Side-chain substitutions in a minibinder against a TIGR01244 family phosphatase

The starting design is a helical minibinder of 65 residues that rests its first and third helices against a TIGR01244 family phosphatase from Aurantiacibacter. All structures and effects described here come from computed predictions of the interface, not from measurement.

Target sequence: MEPTKLSETLSVAGQVTAEEVEQLAEAGFKSIICNRPDDEEPGQPDFADIAAAAQAQGMEVRHIPVDAMHPVEMQKDEFARALAEMPAPVLAYCRTGNRCTMLHHAVSG

Starting binder: QQPTAEERSEFLEKQVRFFRRYRDAKRQGRAEEMAEEYDEFMAEARQYFDDADIRLAIRYVESEQ

Computed backbone of the complex, before any changes:
Amino acid sequence: MEPTKLSETLSVAGQVTAEEVEQLAEAGFKSIICNRPDDEEPGQPDFADIAAAAQAQGMEVRHIPVDAMHPVEMQKDEFARALAEMPAPVLAYCRTGNRCTMLHHAVSG
Amino acid sequence: QQPTAEERSEFLEKQVRFFRRYRDAKRQGRAEEMAEEYDEFMAEARQYFDDADIRLAIRYVESEQ
């Protein structure tokens, strides 16, 4: 997976694996935000497994899922608070990075 | 073949602008004037995003104050 940098503090990506979390820590990322609900696709890593991998690396992790029931306009304030509170640099992910990018647009104005 | 993450990010900005124009036209009762342009835009957008993501973008644009 290759993160796309959207700001000095935020990069986005598609779905990450537990192995990739270790690589993100090695690259200097301090925090992960997951914008993907669990169980969107067969074989999708559970958020809990990604969170465990992140915590094992000393990273902070939050789950702020976005979907039709929890759309961008509902979740954007929590996303903004997470970006303000969590140590940078932050990696946000969903299936493709698109929902993360939409949240970024929503909070950056 | 597949767009890069940077290309998707650039297209998202174009997509937000297009859906704002369409939203405004729809609110003025002029959506039919854009029907062909809308269909062409949607075909282009599907090269970058799946339908669920596009619907989330539309919904966000319609929710803006």

On helix 1 of the binder, Ala5 meets target Thr4, Leu12 lies against target Thr101 and Met102, and Glu13 touches target His105. In the loop before helix 3, Phe49 covers target Asn98 and Asp50 pairs with target Arg95. Helix 3 presents Asp53, Leu56, Arg59, Tyr60 and Ser63 to a target surface that includes Pro71, Glu73 and Arg99. Each trial alters the best design so far, called the parent, and is judged against it.

Trial 1 makes the substitution Leu12Ile in helix 1, and predicted binding is essentially unchanged. Both isomers lie against target Thr101 and Met102, so in this setting either hydrophobic shape seems to serve. The parent keeps leucine.

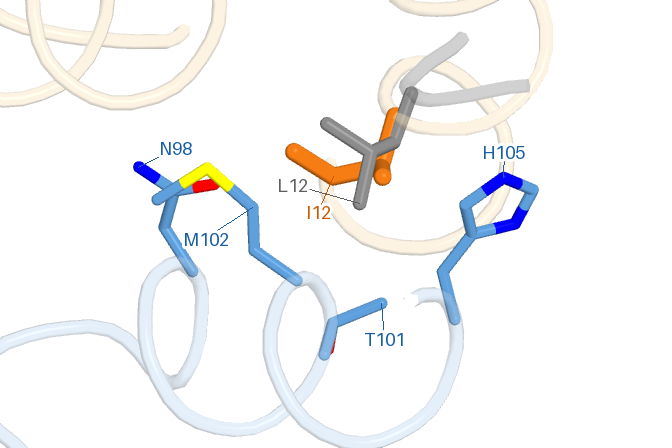
Leu12Ile, with the old side chain in gray, the new one in orange, and target Asn98, Thr101, Met102 and His105 in blue. Throughout, dashed lines are the polar contacts of just the one model drawn; a bond that most other predictions lack is treated as absent in the text.

In trial 2, Asp50Asn in the loop comes out level with the parent in the prediction and is not adopted. The salt bridge to target Arg95 gives way to a glancing contact from the neutral amide, which suggests that this charge pair contributes little here.

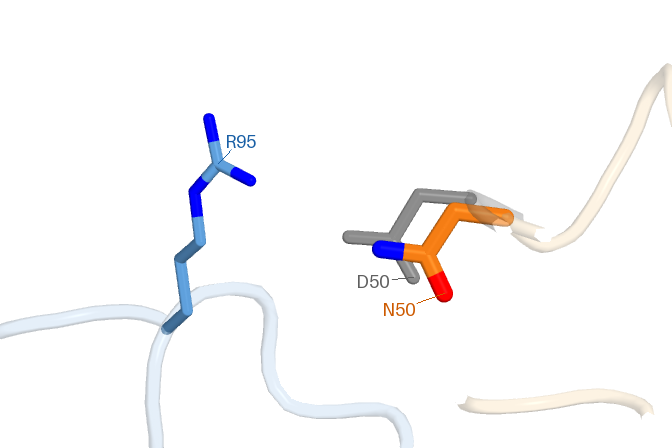
Asp50Asn beside target Arg95.

Trial 3 combines Asp50Tyr, Leu56Met and Ser63His, and the variant underperforms in silico. In the parent, Asp50 pairs with target Arg95, Leu56 nestles among target Asp67, Pro71, Arg99 and Met102, and Ser63 meets target Glu73. The variant cannot be placed reliably on the target, and the loss cannot be assigned to any single substitution.

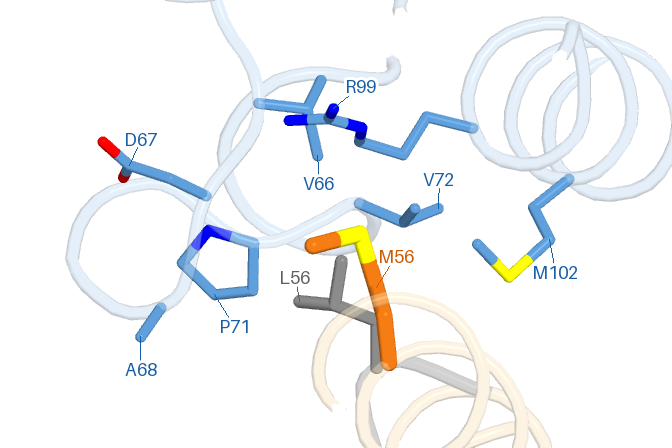
Leu56Met among target Asp67, Pro71, Arg99, Met102 and their neighbours.

Leu56Ile, in trial 4, is predicted to diminish binding. The resulting binding geometry is uncertain, so the new contacts are unknown. Isoleucine branches closer to the backbone than leucine, and may fit less well between helix 3 and target Pro71, Arg99 and Met102.

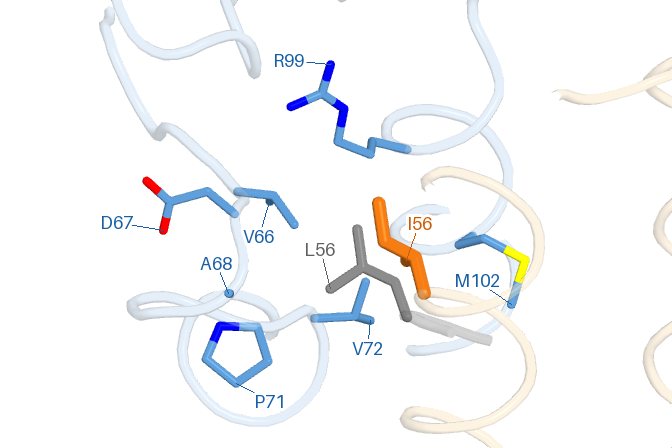
Leu56Ile with target residues including Asp67, Pro71, Arg99 and Met102.

Trial 5 introduces Ala5Thr, Leu12Ile and Glu33Pro together, for a predicted gain. Binder residue 5 trades its contact with target Thr4 for a hydrogen bond to the backbone of target Thr96. Ile12 keeps the contacts of leucine, and Pro33, in helix 2, has no persistent contact with the target. Elsewhere, binder Glu6 and Arg8 reach target Thr4 and Thr96 respectively, Ser9 hydrogen bonds to target Thr101, and Leu56 leaves target Met102. Helix 1 appears to engage more fully, although this trial cannot separate the substitutions. All three pass into the new parent.

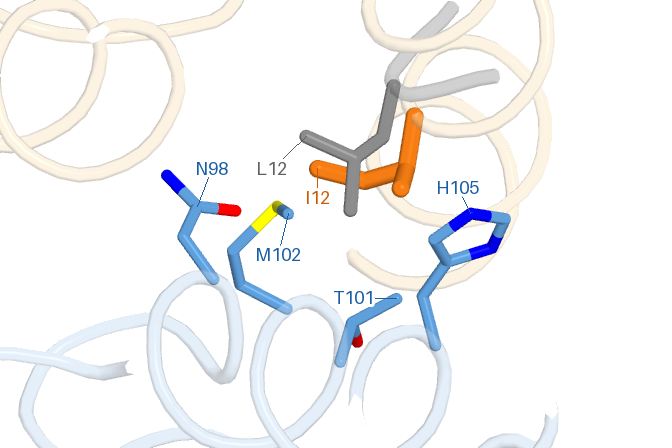
Leu12Ile facing target Asn98, Thr101, Met102 and His105.

With Phe49Ala in trial 6, the design is predicted to bind far more tightly. The phenyl ring lay against target Asn98, which alanine only grazes, and the backbone of binder Tyr48 now hydrogen bonds to that asparagine. Removing the ring plausibly lets the binder's main chain approach a polar partner. Ala49 is carried forward.

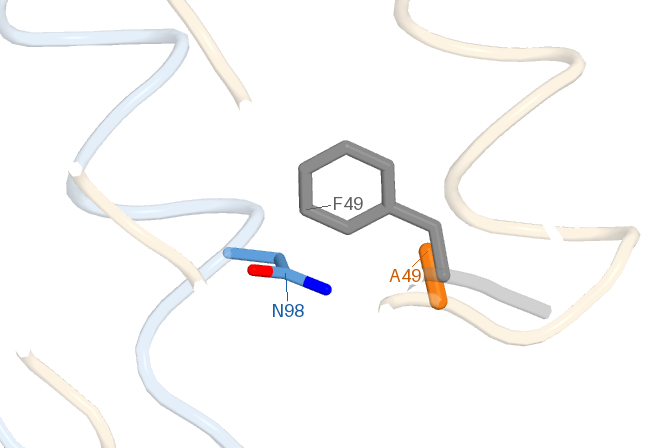
Phe49Ala next to target Asn98.

Trial 7 tests Tyr60Trp in helix 3 and gives a large predicted loss. Tyrosine fits against target Val72, Glu73, Met102 and Ala106, a mostly hydrophobic patch. No dependable arrangement emerges for the tryptophan variant, perhaps because the broader indole exceeds the available space.

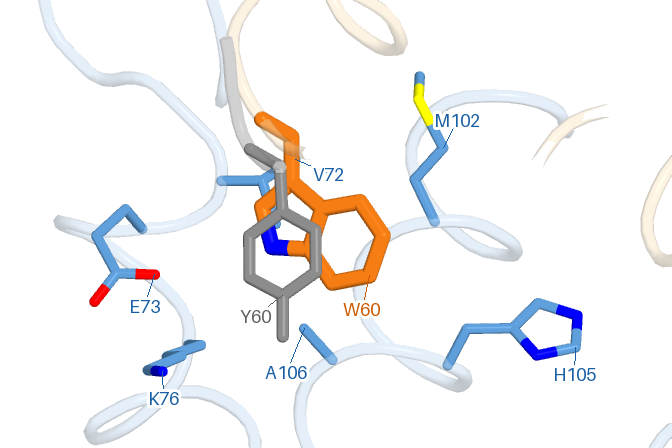
Tyr60Trp amid target Val72, Glu73, Lys76, Met102, His105 and Ala106.

In trial 8, Arg59Phe comes out far behind in the prediction. From helix 3, the arginine hydrogen bonds to the backbone of target Ala68, lies along target Pro71 and forms a salt bridge with target Glu73. The variant's placement is unresolved, but a phenyl ring can supply neither polar interaction, which probably accounts for the loss.

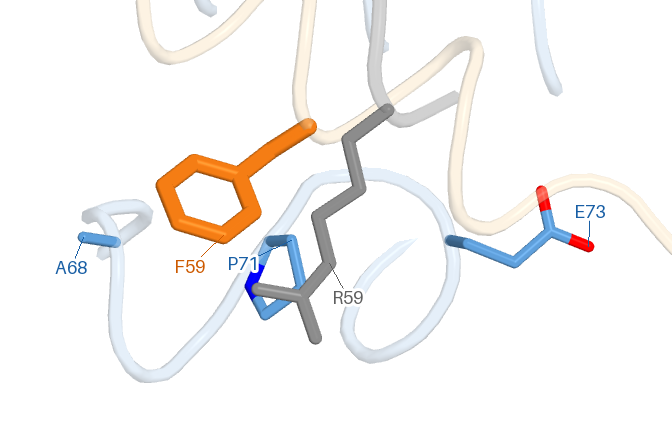
Arg59Phe with target Ala68, Pro71 and Glu73.

The Ala49Val variant of trial 9 is predicted to bind more weakly. Valine restores fuller contact between the loop and target Asn98, and binder Ile12 also reaches that residue. The added contacts do not explain the loss, but the result agrees with trial 6 in suggesting that bulk at position 49 is costly.

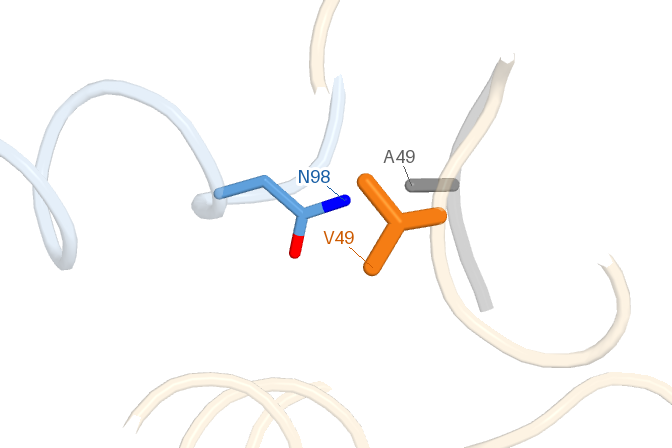
Ala49Val beside target Asn98.

Trial 10, Ser63Tyr, is predicted to diminish binding sharply. The small serine near the end of helix 3 abuts target Glu73, whereas the variant has no well-defined position on the target. A ring here might crowd the glutamate, which also contacts binder Arg59 and Tyr60.

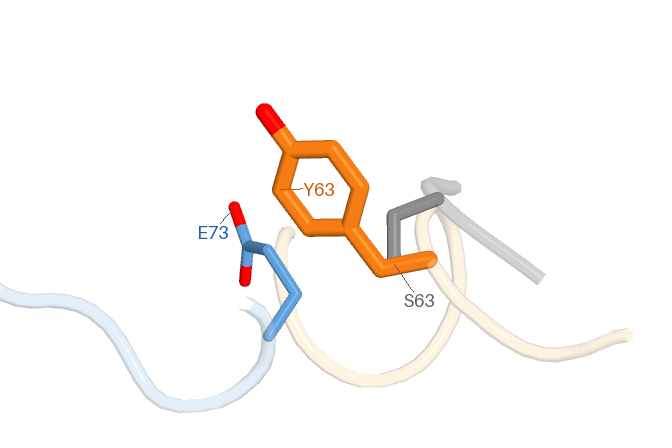
Ser63Tyr near target Glu73, with the variant laid onto the parent's pose.

Trial 11 makes the reversion Ile12Leu, which underperforms in silico. Leucine still meets target Thr101 and Met102 and adds target His105, but binder Val16 loses target Met102, and binder Asp53 loses a hydrogen bond to target Asn98. Since the isomers are equivalent in trial 1, the preference for isoleucine seems to depend on the other substitutions acquired since. Ile12 stays.

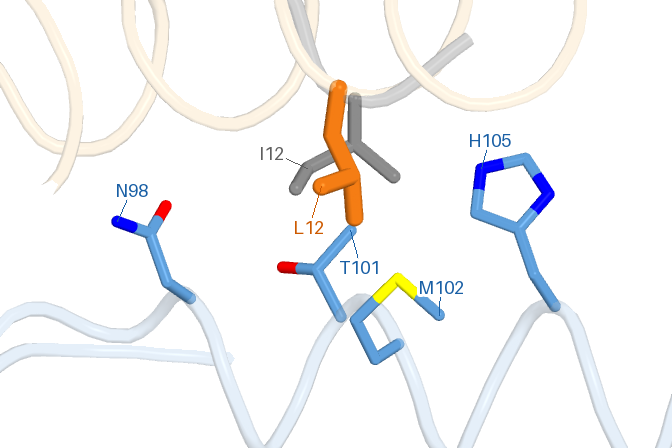
Ile12Leu with target Asn98, Thr101, Met102 and His105.

A large predicted loss follows Arg8Gln in trial 12. Arginine extends from helix 1 across target Thr96 and Asn98, while the shorter glutamine hydrogen bonds to the threonine and no longer reaches the asparagine. Binder Thr5 gains contact with target Thr4, but the bond from binder Asp53 to target Asn98 disappears again. The length or charge of arginine may help organize this region.

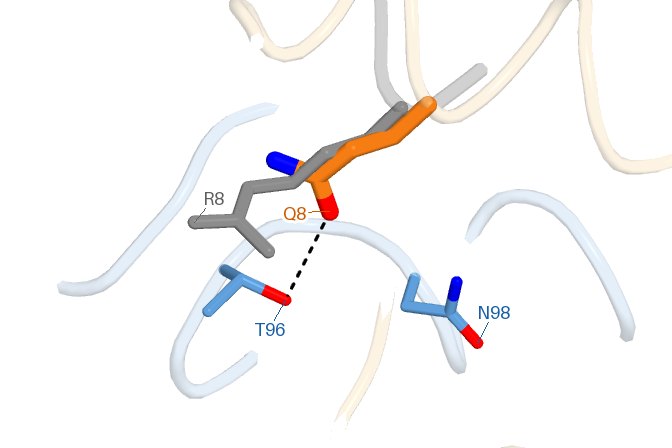
Arg8Gln alongside target Thr96 and Asn98.

Ser9Ala, in trial 13, is predicted to boost binding. The hydrogen bond to target Thr101 is given up, and alanine only brushes target Thr4, Leu6 and Thr101. Meanwhile binder Thr5 gains contact with target Thr4, and Ile12 with target Asn98. Alanine favors helices and has no hydroxyl to desolvate, either of which could help seat helix 1. This variant becomes the parent.

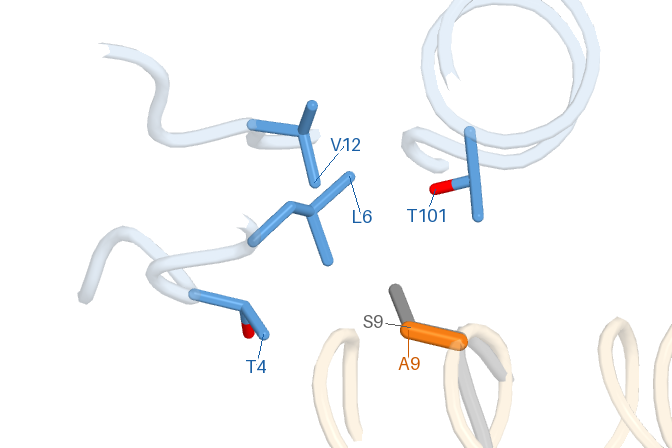
Ser9Ala among target Thr4, Leu6, Val12 and Thr101.

Trial 14 places Arg20Tyr further along helix 1, and the design comes out far behind in the prediction. The arginine makes only marginal contact with target Gly109, and the variant cannot be positioned with confidence. So slight a contact does not explain so large an effect.

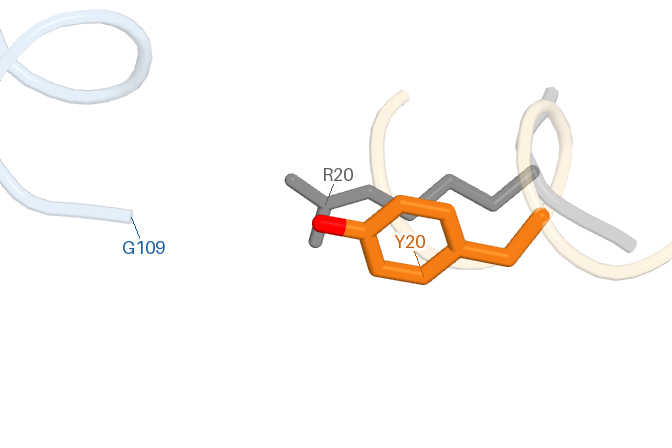
Arg20Tyr near target Gly109, with the variant superimposed on the parent's pose.

In trial 15, the Arg20Glu variant is predicted to bind much more weakly. Its placement is also uncertain. Both replacements remove a positive charge near target Gly109, the end of the chain, so attraction to the terminal carboxylate or a role within the binder's own fold is conceivable, though neither is established.

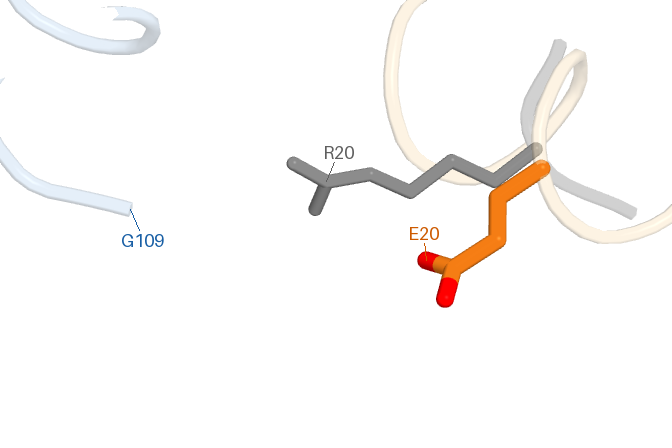
Arg20Glu near target Gly109, with the variant overlaid on the parent's pose.

Trial 16 returns to the loop with Ala49Tyr, which underperforms heavily in silico. Tyrosine lies against target Asn98, while binder Arg8 and Ile12 lose contact with that residue and the backbone of binder Tyr48 loses its hydrogen bond to it. This mirrors trial 6 and supports the inference that a ring here displaces better partners.

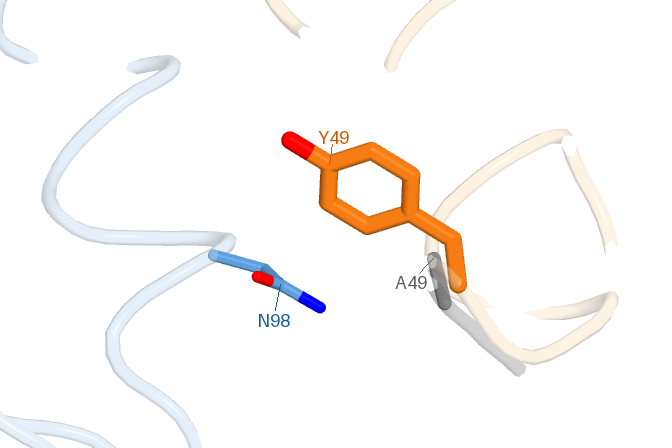
Ala49Tyr next to target Asn98.

Val16Leu, in trial 17, outperforms the parent in silico. Valine touches target Met102, whereas the longer leucine spans from helix 1 to both Met102 and His105 of the target. That wider coverage apparently outweighs the loss of binder Glu13's hydrogen bond to target His105, and of packing by Asp53 on target Asn98 and Leu56 on target Asp67. Leu16 is retained.

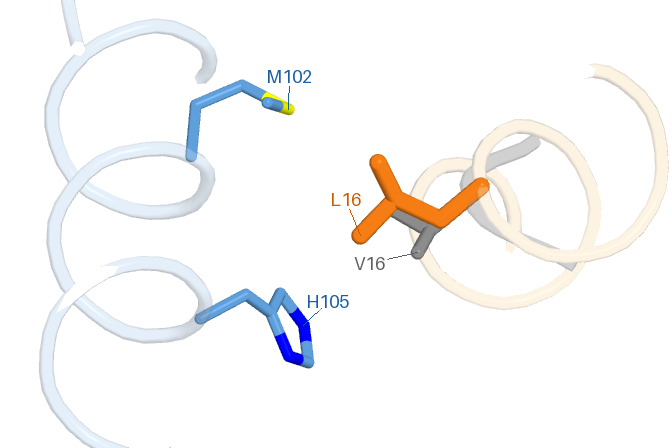
Val16Leu facing target Met102 and His105.

Trial 18 reverses a charge on helix 1 with Glu13Lys, for a large predicted loss. Glutamate rests against target His105, but lysine finds no lasting partner, and binder Leu16 and Ala57 both lose target Met102. The change thus seems to disturb the hydrophobic packing of both contacting helices.

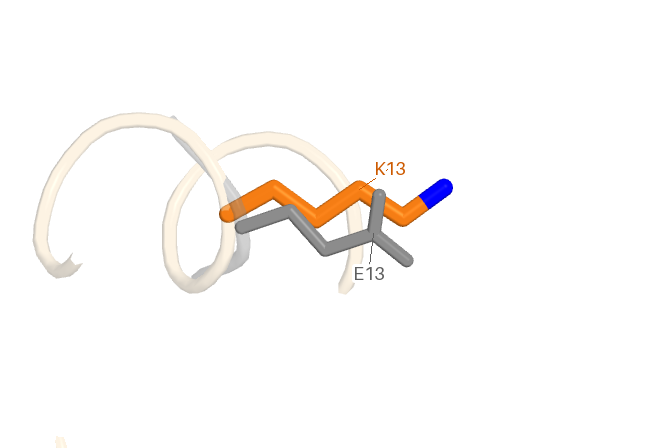
Glu13Lys, with the parent laid onto the new pose and no target residue close enough to be drawn.

The best design is that of trial 17, which carries Ala5Thr, Ser9Ala, Leu12Ile, Val16Leu, Glu33Pro and Phe49Ala. It is predicted to bind far more tightly than the starting design, and its interface is modelled with confidence.

Final binder: QQPTTEERAEFIEKQLRFFRRYRDAKRQGRAEPMAEEYDEFMAEARQYADDADIRLAIRYVESEQ

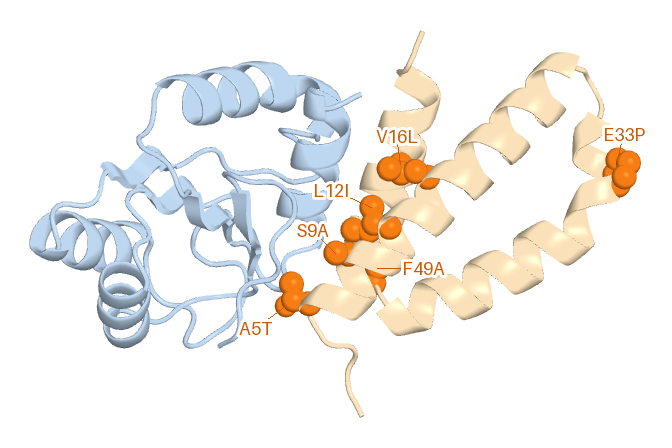
The whole final complex, with the target in pale blue, the binder in pale orange and side chains that differ from the start as orange spheres.

The predictions favor a binder that surrounds target Met102 and its neighbours with well-fitted hydrophobic side chains: Ile12 and Leu16 from helix 1, and Ala57 and Tyr60 from helix 3, with Leu56 against target Pro71 and Arg99. Charged binder residues border this patch. Arg59 engages target Ala68 and Glu73, Arg8 spans target Thr96 and Asn98, and Glu13 meets target His105. Binder Asp53 bonds to target Asn98 and Arg99, although no trial varies it.

Alanine is favored at binder positions 9 and 49, the latter apparently leaving target Asn98 free to bond with the binder's backbone. Arg20 is worth keeping despite its slight contact, whereas the charge of Asp50 looks dispensable in the starting design. The predictions disfavor bulk at position 49, tyrosine at 63, tryptophan at 60, isoleucine at 56, lysine at 13, and the tested replacements of the arginines at 8, 20 and 59.